Scientist: A tryptophan sits in a loop near the N terminus of our target, a PRC-barrel domain-containing protein from Streptomycetaceae.

The target sequence is: MESSNWTYRQGTGYQSGMDLAGFEVEATDGRIGKVDKHDDETDARHILVDIGRWIFGRQALLPVGMILKVDPVDRVVYVDRSKDAIKNAPEYDRDRLDGTPDYYQQVSGYYFPGPL

The starting nanobody, numbered sequentially rather than by an antibody scheme, is: EVQLVESGGGVVQPGGSLRLSCAASGFTSPPIFWYWYRQAAGIERELIARIVTKRTTKYVDSVKGRFTISRDNSENTMYLQMNSLRAEDTGLYYCAALAGDSAGGRLIAYWGQGTLVTVSS

Folding the sequences together gives this model.
Amino acid sequence: MESSNWTYRQGTGYQSGMDLAGFEVEATDGRIGKVDKHDDETDARHILVDIGRWIFGRQALLPVGMILKVDPVDRVVYVDRSKDAIKNAPEYDRDRLDGTPDYYQQVSGYYFPGPL
Amino acid sequence: EVQLVESGGGVVQPGGSLRLSCAASGFTSPPIFWYWYRQAAGIERELIARIVTKRTTKYVDSVKGRFTISRDNSENTMYLQMNSLRAEDTGLYYCAALAGDSAGGRLIAYWGQGTLVTVSS
């Protein structure tokens, strides 16, 4: 398969090298937060979203395959999950991101359950 | 068949260098996240380095400045350049990778068998 849940979909408007830090993130049912650039570089596999408006100090890791559209004029990233789905995802911990393939597997299984 | 195969281990004097390779084969699409682990005798495996993109790397403090992780997307190969080696770097070095399965988009963890690094003091 040429696309995956961890690569940008075709037709989103994303161009390699775009810096999405600070873009608003729009869930299916409204604004959830802003793209955070806490690590050194924008990652081609996921974005980190600051959802501190809803949960103090909390960040959400979203695989980029969830992105429907990137609007560089309005600076908005549209994703295909609800606010509640994002808030209930496996909790992002900066220290765990360093150490655990299990976290990425949990996130993938949460957002992208297999057929059946 | 999906495989990760490490190479480049060996015996080296303290202060020496080694370059480890991890070659991936049989993957429908390239692995997404790549890791180096090491395991000394009697200790649980320890993550020492991770690479996502050529620019997105992370290291544990004990190897920062001495080890460099890299990858070559065109050949599905990850490398670990190890410089200024010390006796405590002795151990079995494993690569690990996460890749999507062919059916449902889940990430599956794959592990190599390991390559032995011995730093004789």
């Amino acid at each position: 398969m040429e696309s995956s849940n961890w690569t940008y979909r075709q037709g989103t408007g994303y161009q390699s090298g775009m810096d999405l830090a600070g873009f608003e993130v729009e869930a299916t049912d409204g604004r959830i937060g802003k793209v955070d650039k806490h690590d050194d570089e924008t990652d081609a596999r996921h974005i980190l979203v600051d959802i501190g408006r809803w949960i103090f100090g909390r960040q959400a890791l979203l695989p980029v395959g969830m992105i429907l559209k990137v609007d560089p004029v309005d600076r908005v990233v549209y994703v295909d999950r609800s606010k509640d789905a994002i808030k209930n995802a496996p909790e992002y911990d900066r220290d765990r991101l360093d150490g655990t393939p299990d976290y990425y597997q949990q996130v993938s299984g949460y957002y992208f359950p297999g057929p059946l | 068949e999906v495989q990760l195969v490490e190479s480049g281990g060996g015996v080296v004097q303290p202060g020496g260098s080694l370059r480890l390779s991890c070659a991936a084969s049989g993957f429908t699409s390239p692995p997404i996240f790549w890791y180096w682990y090491r395991q000394a005798a009697g200790i649980e495996r320890e993550l020492i380095a991770r690479i996502v993109t050529k620019r997105t790397t992370k290291y544990v403090d004990s190897v920062k400045g001495r080890f460099t992780i890299s990858r070559d997307n065109s050949e599905n190969t990850m490398y670990l350049q190890m410089n200024s080696l010390r006796a405590e770097d002795t151990g079995l070095y494993y690569c690990a990778a996460l890749a999507g399965d062919s059916a449902g988009g889940r990430l599956i963890a794959y592990w190599g068998q390991g390559t032995l690094v011995t730093v004789s003091s």

Colleague: All the structures and binding outcomes here are computational estimates, not measurements.

Scientist: What does p.Gly100Leu do in the binder's CDR3?

Colleague: It is predicted to stabilize the complex, so this candidate becomes the reference for comparison. The starting nanobody has no reliable placement, whereas Leu100 rests against target Trp6, probably giving that ring a nonpolar partner glycine cannot supply.

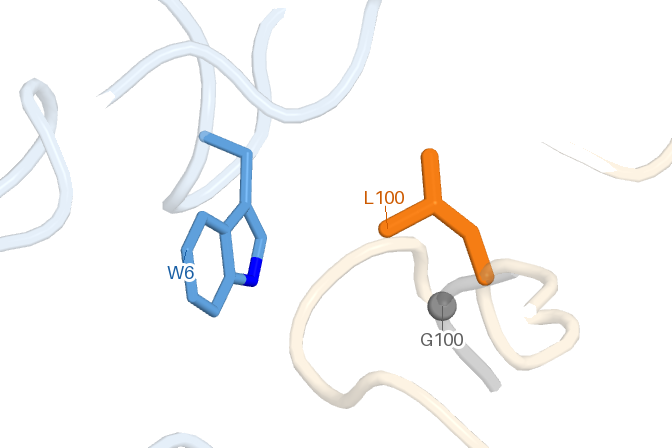
p.Gly100Leu beside target Trp6, with the old side chain gray, the new one orange and target residues blue. These views use one predicted model apiece and draw its polar contacts as dashes; the description keeps to bonds found in a majority of the models.

Scientist: And p.Ile32Leu, in CDR1?

Colleague: That is predicted to destabilize the complex. Ile32 lies against target Asp43 and Ala44, but with leucine the docking becomes uncertain. The two are equal in size, so branching may matter.

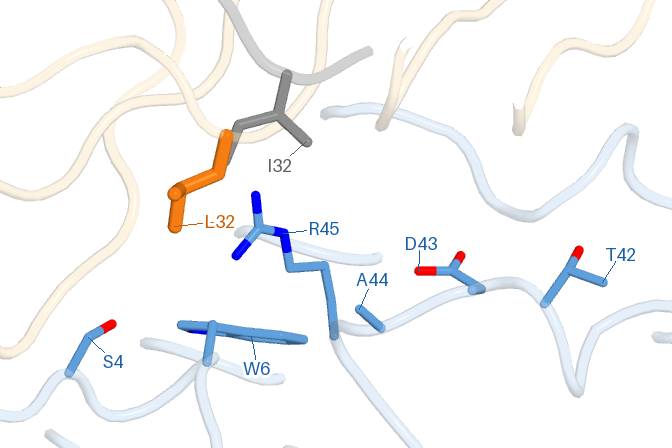
p.Ile32Leu near target Trp6, Asp43 and Ala44.

Scientist: How does p.Leu98Arg fare in CDR3?

Colleague: Strong destabilization is predicted. Leu98 nestles against the target's helical Pro101 and Tyr104, and the arginine candidate cannot be placed reliably. Burying a charge against those rings is probably costly.

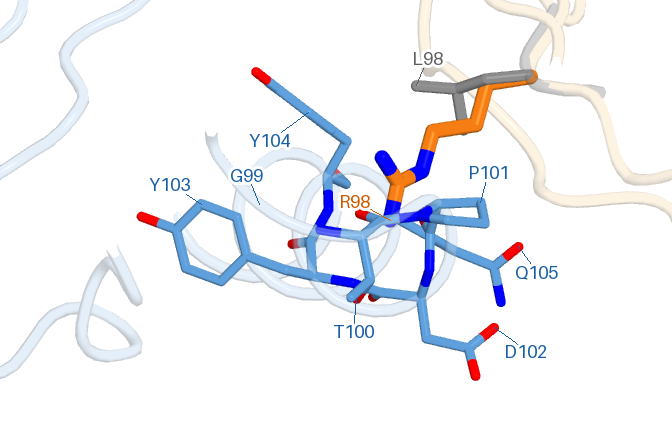
p.Leu98Arg laid onto the reference pose, near target Pro101 and Tyr104.

Scientist: What about p.Thr53Val, in CDR2?

Colleague: Predicted stability is about the same, so threonine stays. Valine gives up the contact with target Glu41, while binder Val60 gains one with target Leu97, perhaps compensating.

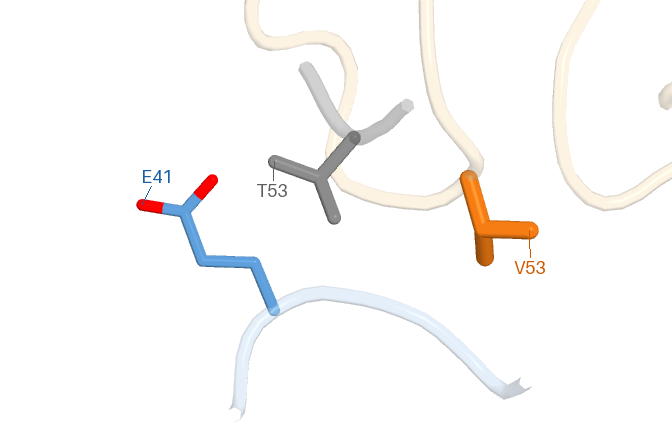
p.Thr53Val beside target Glu41.

Scientist: And p.Thr56Tyr, in the same loop?

Colleague: It is predicted to destabilize the complex greatly. Thr56 hydrogen-bonds to target Glu41, while tyrosine leaves no dependable arrangement. It also has a hydroxyl, but its ring may be too large here.

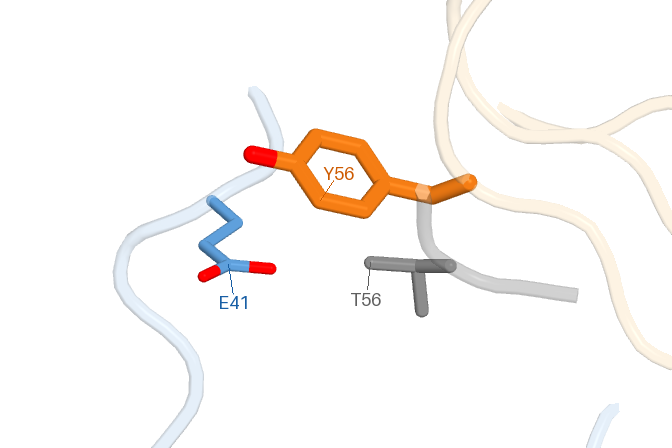
p.Thr56Tyr beside target Glu41.

Scientist: Back in CDR3, what comes of p.Leu100Val?

Colleague: The prediction is essentially neutral, and leucine stays. Valine loses target Trp6 and only grazes Ser4. The binder shifts: its Phe33 trades target Thr42 for Trp6 and Arg45, and its Ile32 trades target Asp43 and Ala44 for Arg45. Phe33 may thus take over covering the tryptophan.

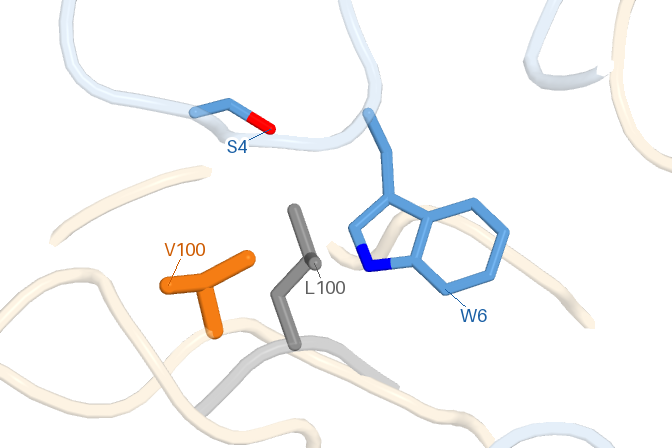
p.Leu100Val with target Ser4 and Trp6.

Scientist: What happens with p.Ala109Asn, also in CDR3?

Colleague: The complex is predicted to be much less stable. Ala109 touches target Pro101 and hydrogen-bonds through its backbone to target Gln105. Asparagine leaves the pose unresolved, possibly because a larger side chain prevents that close approach.

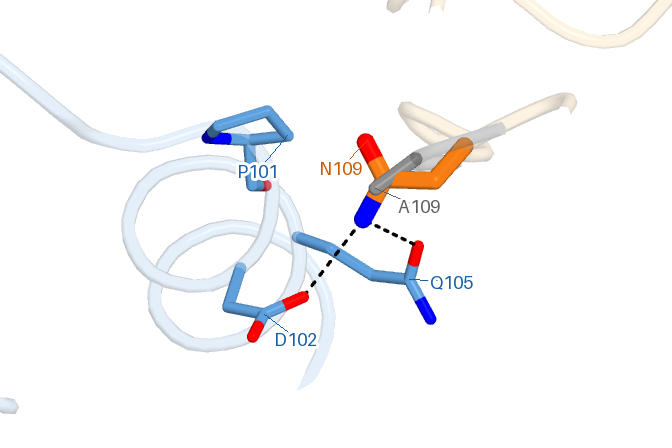
p.Ala109Asn near target Pro101, Asp102 and Gln105.

Scientist: How about p.Ile32Arg in CDR1?

Colleague: It is predicted to destabilize the complex severely. No convincing pose replaces the one with Ile32 against target Asp43 and Ala44. Despite the acidic neighbourhood, shape appears to count for more than opposite charge.

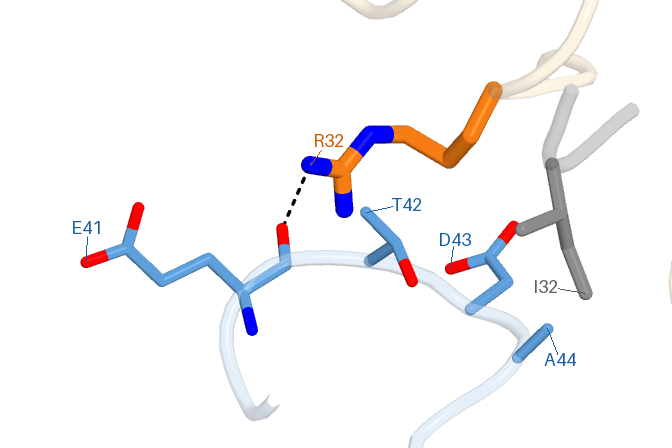
p.Ile32Arg alongside target Glu41, Thr42, Asp43 and Ala44.

Scientist: What does p.Lys58Pro do in CDR2?

Colleague: Predicted stability hardly moves, so lysine stays. Proline loses the packing against target Leu97 and Asp98 and the salt bridge to Asp98, and binder Leu47 also leaves Leu97. New contacts may compensate: binder Arg106 hydrogen-bonds to the target's Gly114 backbone, and binder Trp111 meets target Pro101 and Asp102.

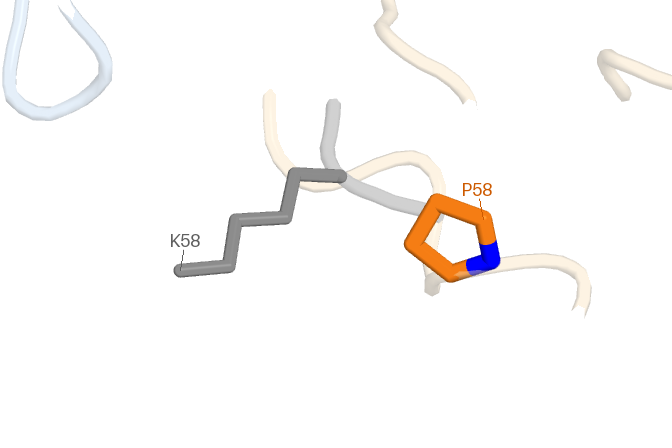
p.Lys58Pro, with the old binder laid onto the new pose and no target residue close enough to draw.

Scientist: And p.Arg106Thr, in CDR3?

Colleague: A large destabilization is predicted. Arg106 hydrogen-bonds to the backbone of target Phe112 and Pro113 and leans on that proline. Threonine, which yields no trustworthy placement, probably lacks the reach.

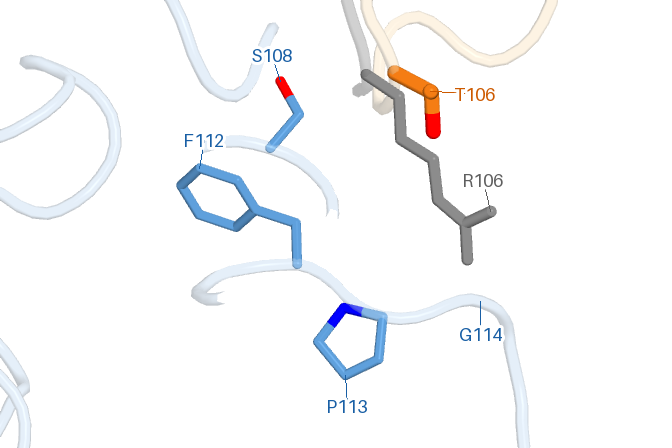
p.Arg106Thr near target Ser108, Phe112, Pro113 and Gly114.

Scientist: What follows from p.Phe33Met in CDR1?

Colleague: This change is predicted to stabilize the complex and joins Leu100 in the reference. Both side chains contact target Thr42 and Tyr104, so the contacts don't explain the gain. Flexible methionine may simply fit better.

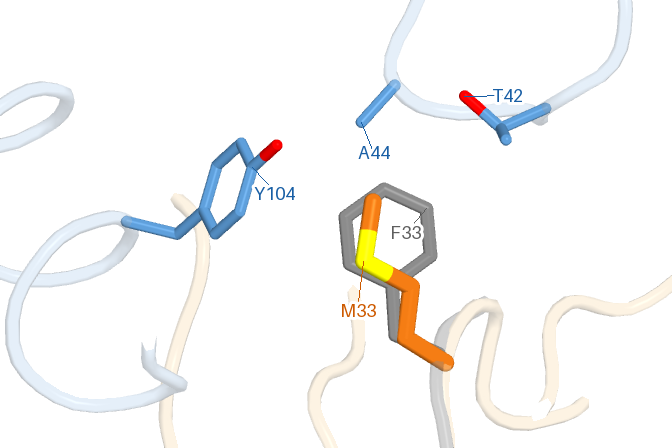
p.Phe33Met with target Thr42, Ala44 and Tyr104.

Scientist: How does p.Ala109Tyr compare, in CDR3?

Colleague: It is predicted to destabilize the complex sharply. Alanine's fit against target Pro101 and backbone bond to Gln105 give way to uncertain docking. As with asparagine, crowding is a plausible cause.

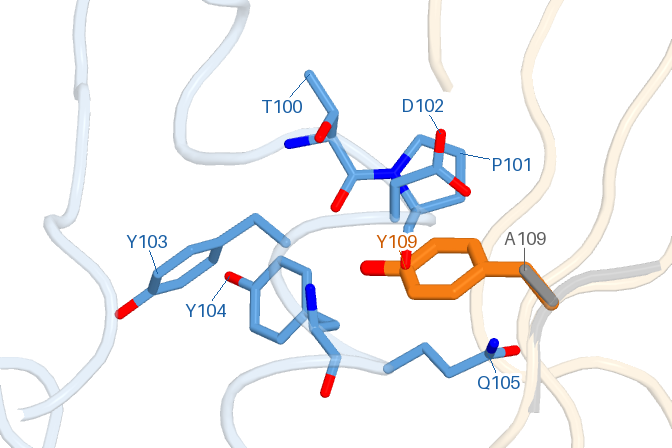
p.Ala109Tyr laid onto the reference pose, near target Pro101 and Gln105.

Scientist: And p.Leu100Phe, in that loop too?

Colleague: Stabilization is predicted, and the reference now carries Phe100 with Met33. Phenylalanine keeps target Trp6 and also reaches Ser3 and Asp43. Its broader surface apparently outweighs losses elsewhere: hydrogen bonds from binder Arg50 and Gly104 to the backbones of target Asp98 and Asn5, respectively, and binder Leu107's contact with target Ala44.

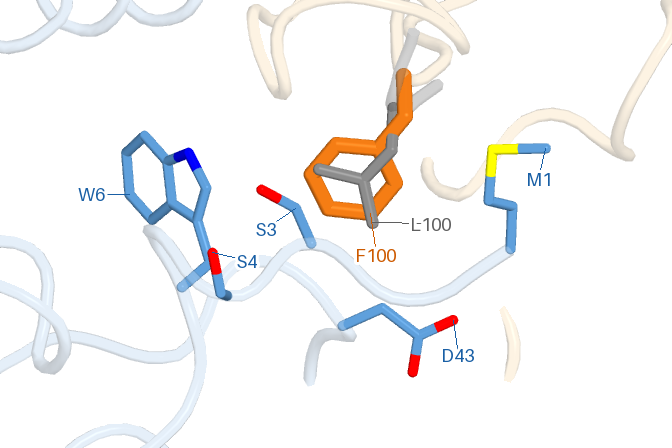
p.Leu100Phe among target Ser3, Trp6 and Asp43.

Scientist: What about p.Lys58Phe in CDR2?

Colleague: That is predicted to destabilize the complex. Packing against target Leu97 replaces the Asp98 salt bridge. Binder Tyr35 loses target Gly99 and Thr100, and binder Leu47 loses Leu97, although binder Arg50 and Trp111 gain contacts. Since proline drops the salt bridge without penalty, the ring's disturbance of its neighbours may be responsible.

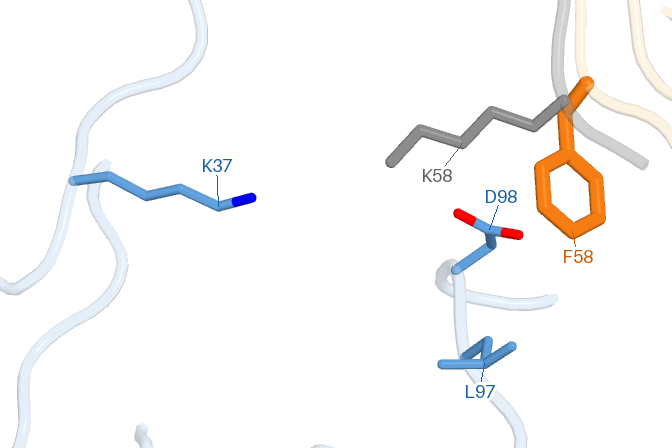
p.Lys58Phe near target Lys37, Leu97 and Asp98.

Scientist: And next door, p.Tyr59Phe?

Colleague: The modelled complex is about equally stable, so tyrosine stays. Either ring only brushes target Leu97, suggesting the hydroxyl contributes little.

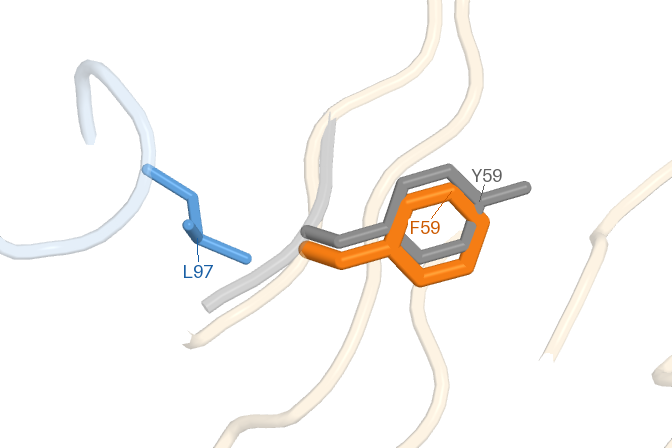
p.Tyr59Phe beside target Leu97.

Scientist: How does p.Thr56Ser fare in CDR2?

Colleague: No appreciable difference is predicted, and the reference stands. Thr56 now rests against target Glu41, while serine hydrogen-bonds to it. Either small hydroxyl residue seems to suit that carboxylate.

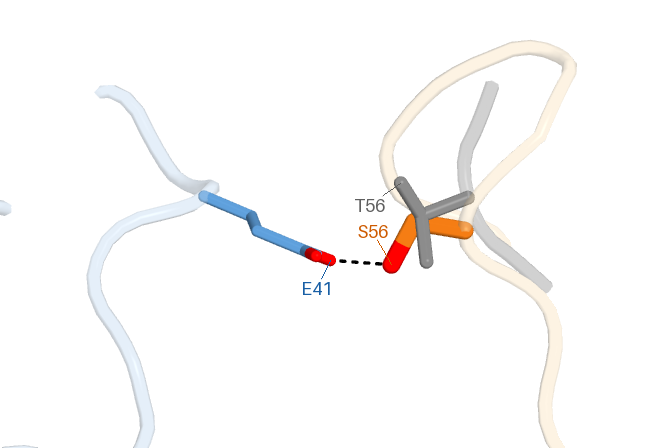
p.Thr56Ser beside target Glu41.

Scientist: What does p.Ser102Glu do in CDR3?

Colleague: It leaves predicted stability roughly level and isn't carried forward. Neither residue touches the target consistently, which probably explains the indifference to charge.

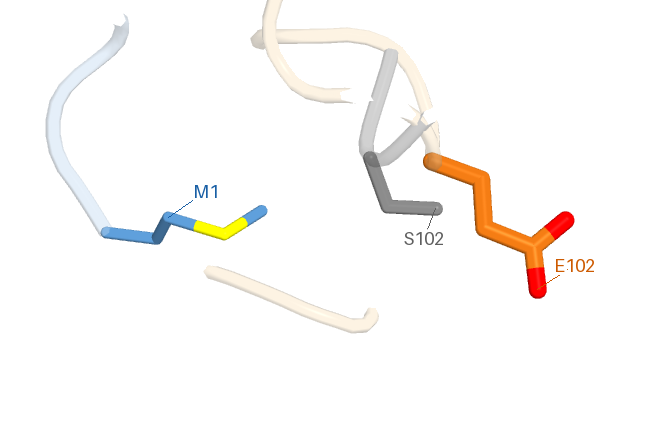
p.Ser102Glu with target Met1.

Scientist: And p.Arg50Tyr, in CDR2?

Colleague: It is predicted to destabilize the complex heavily, leaving no credible pose. Arg50 only skims target Leu97 and Asp98, so its contacts don't account for so large an effect.

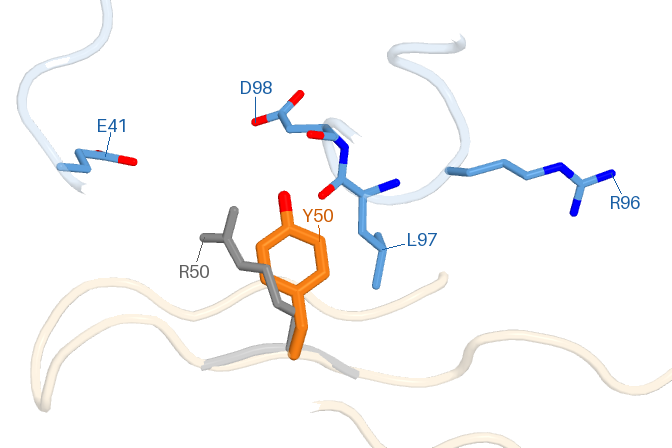
p.Arg50Tyr laid onto the reference pose, near target Glu41, Arg96, Leu97 and Asp98.

Scientist: Which candidate ranks highest overall?

Colleague: The one carrying p.Phe33Met+p.Gly100Phe. It is predicted to form a far more stable complex than the start, though confidence in its modelled interface is only moderate.

Its sequence is: EVQLVESGGGVVQPGGSLRLSCAASGFTSPPIMWYWYRQAAGIERELIARIVTKRTTKYVDSVKGRFTISRDNSENTMYLQMNSLRAEDTGLYYCAALAFDSAGGRLIAYWGQGTLVTVSS

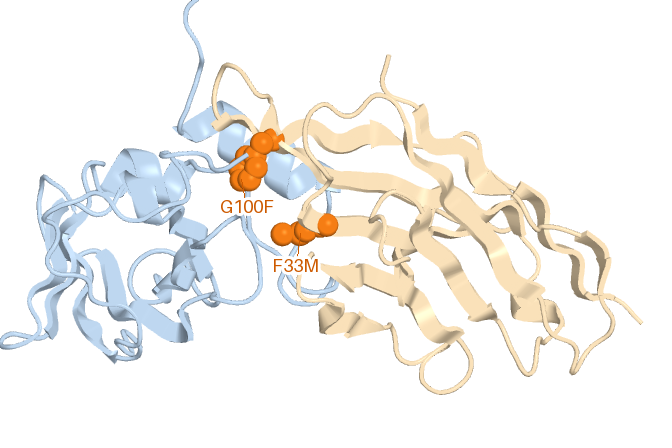
The whole final complex, with the target pale blue, the binder pale orange and the side chains from p.Phe33Met+p.Gly100Phe as orange spheres.

Scientist: So what does this target want from a binder?

Colleague: The predictions favor well-fitted nonpolar side chains. Against the target's loops, binder Phe100 covers Trp6, binder Ile32 meets Asp43 and Ala44, and binder Met33 reaches from Thr42 to the helical Tyr104. The binder's Tyr37, Leu98, Leu107 and small Ala109 line that helix.

Polar contacts complete the modelled interface. Binder Tyr35, Lys54 and the long Arg106 hydrogen-bond to the target's backbone, and a small hydroxyl residue at binder position 56 suits target Glu41. Binder positions 53, 59 and 102 tolerate the changes tried, and position 58 accepts proline but not phenylalanine.

On the binder, the predictions argue against arginine at 32 or 98, even leucine at 32, extra bulk at 56 or 109, shortening Arg106, and tyrosine in place of Arg50.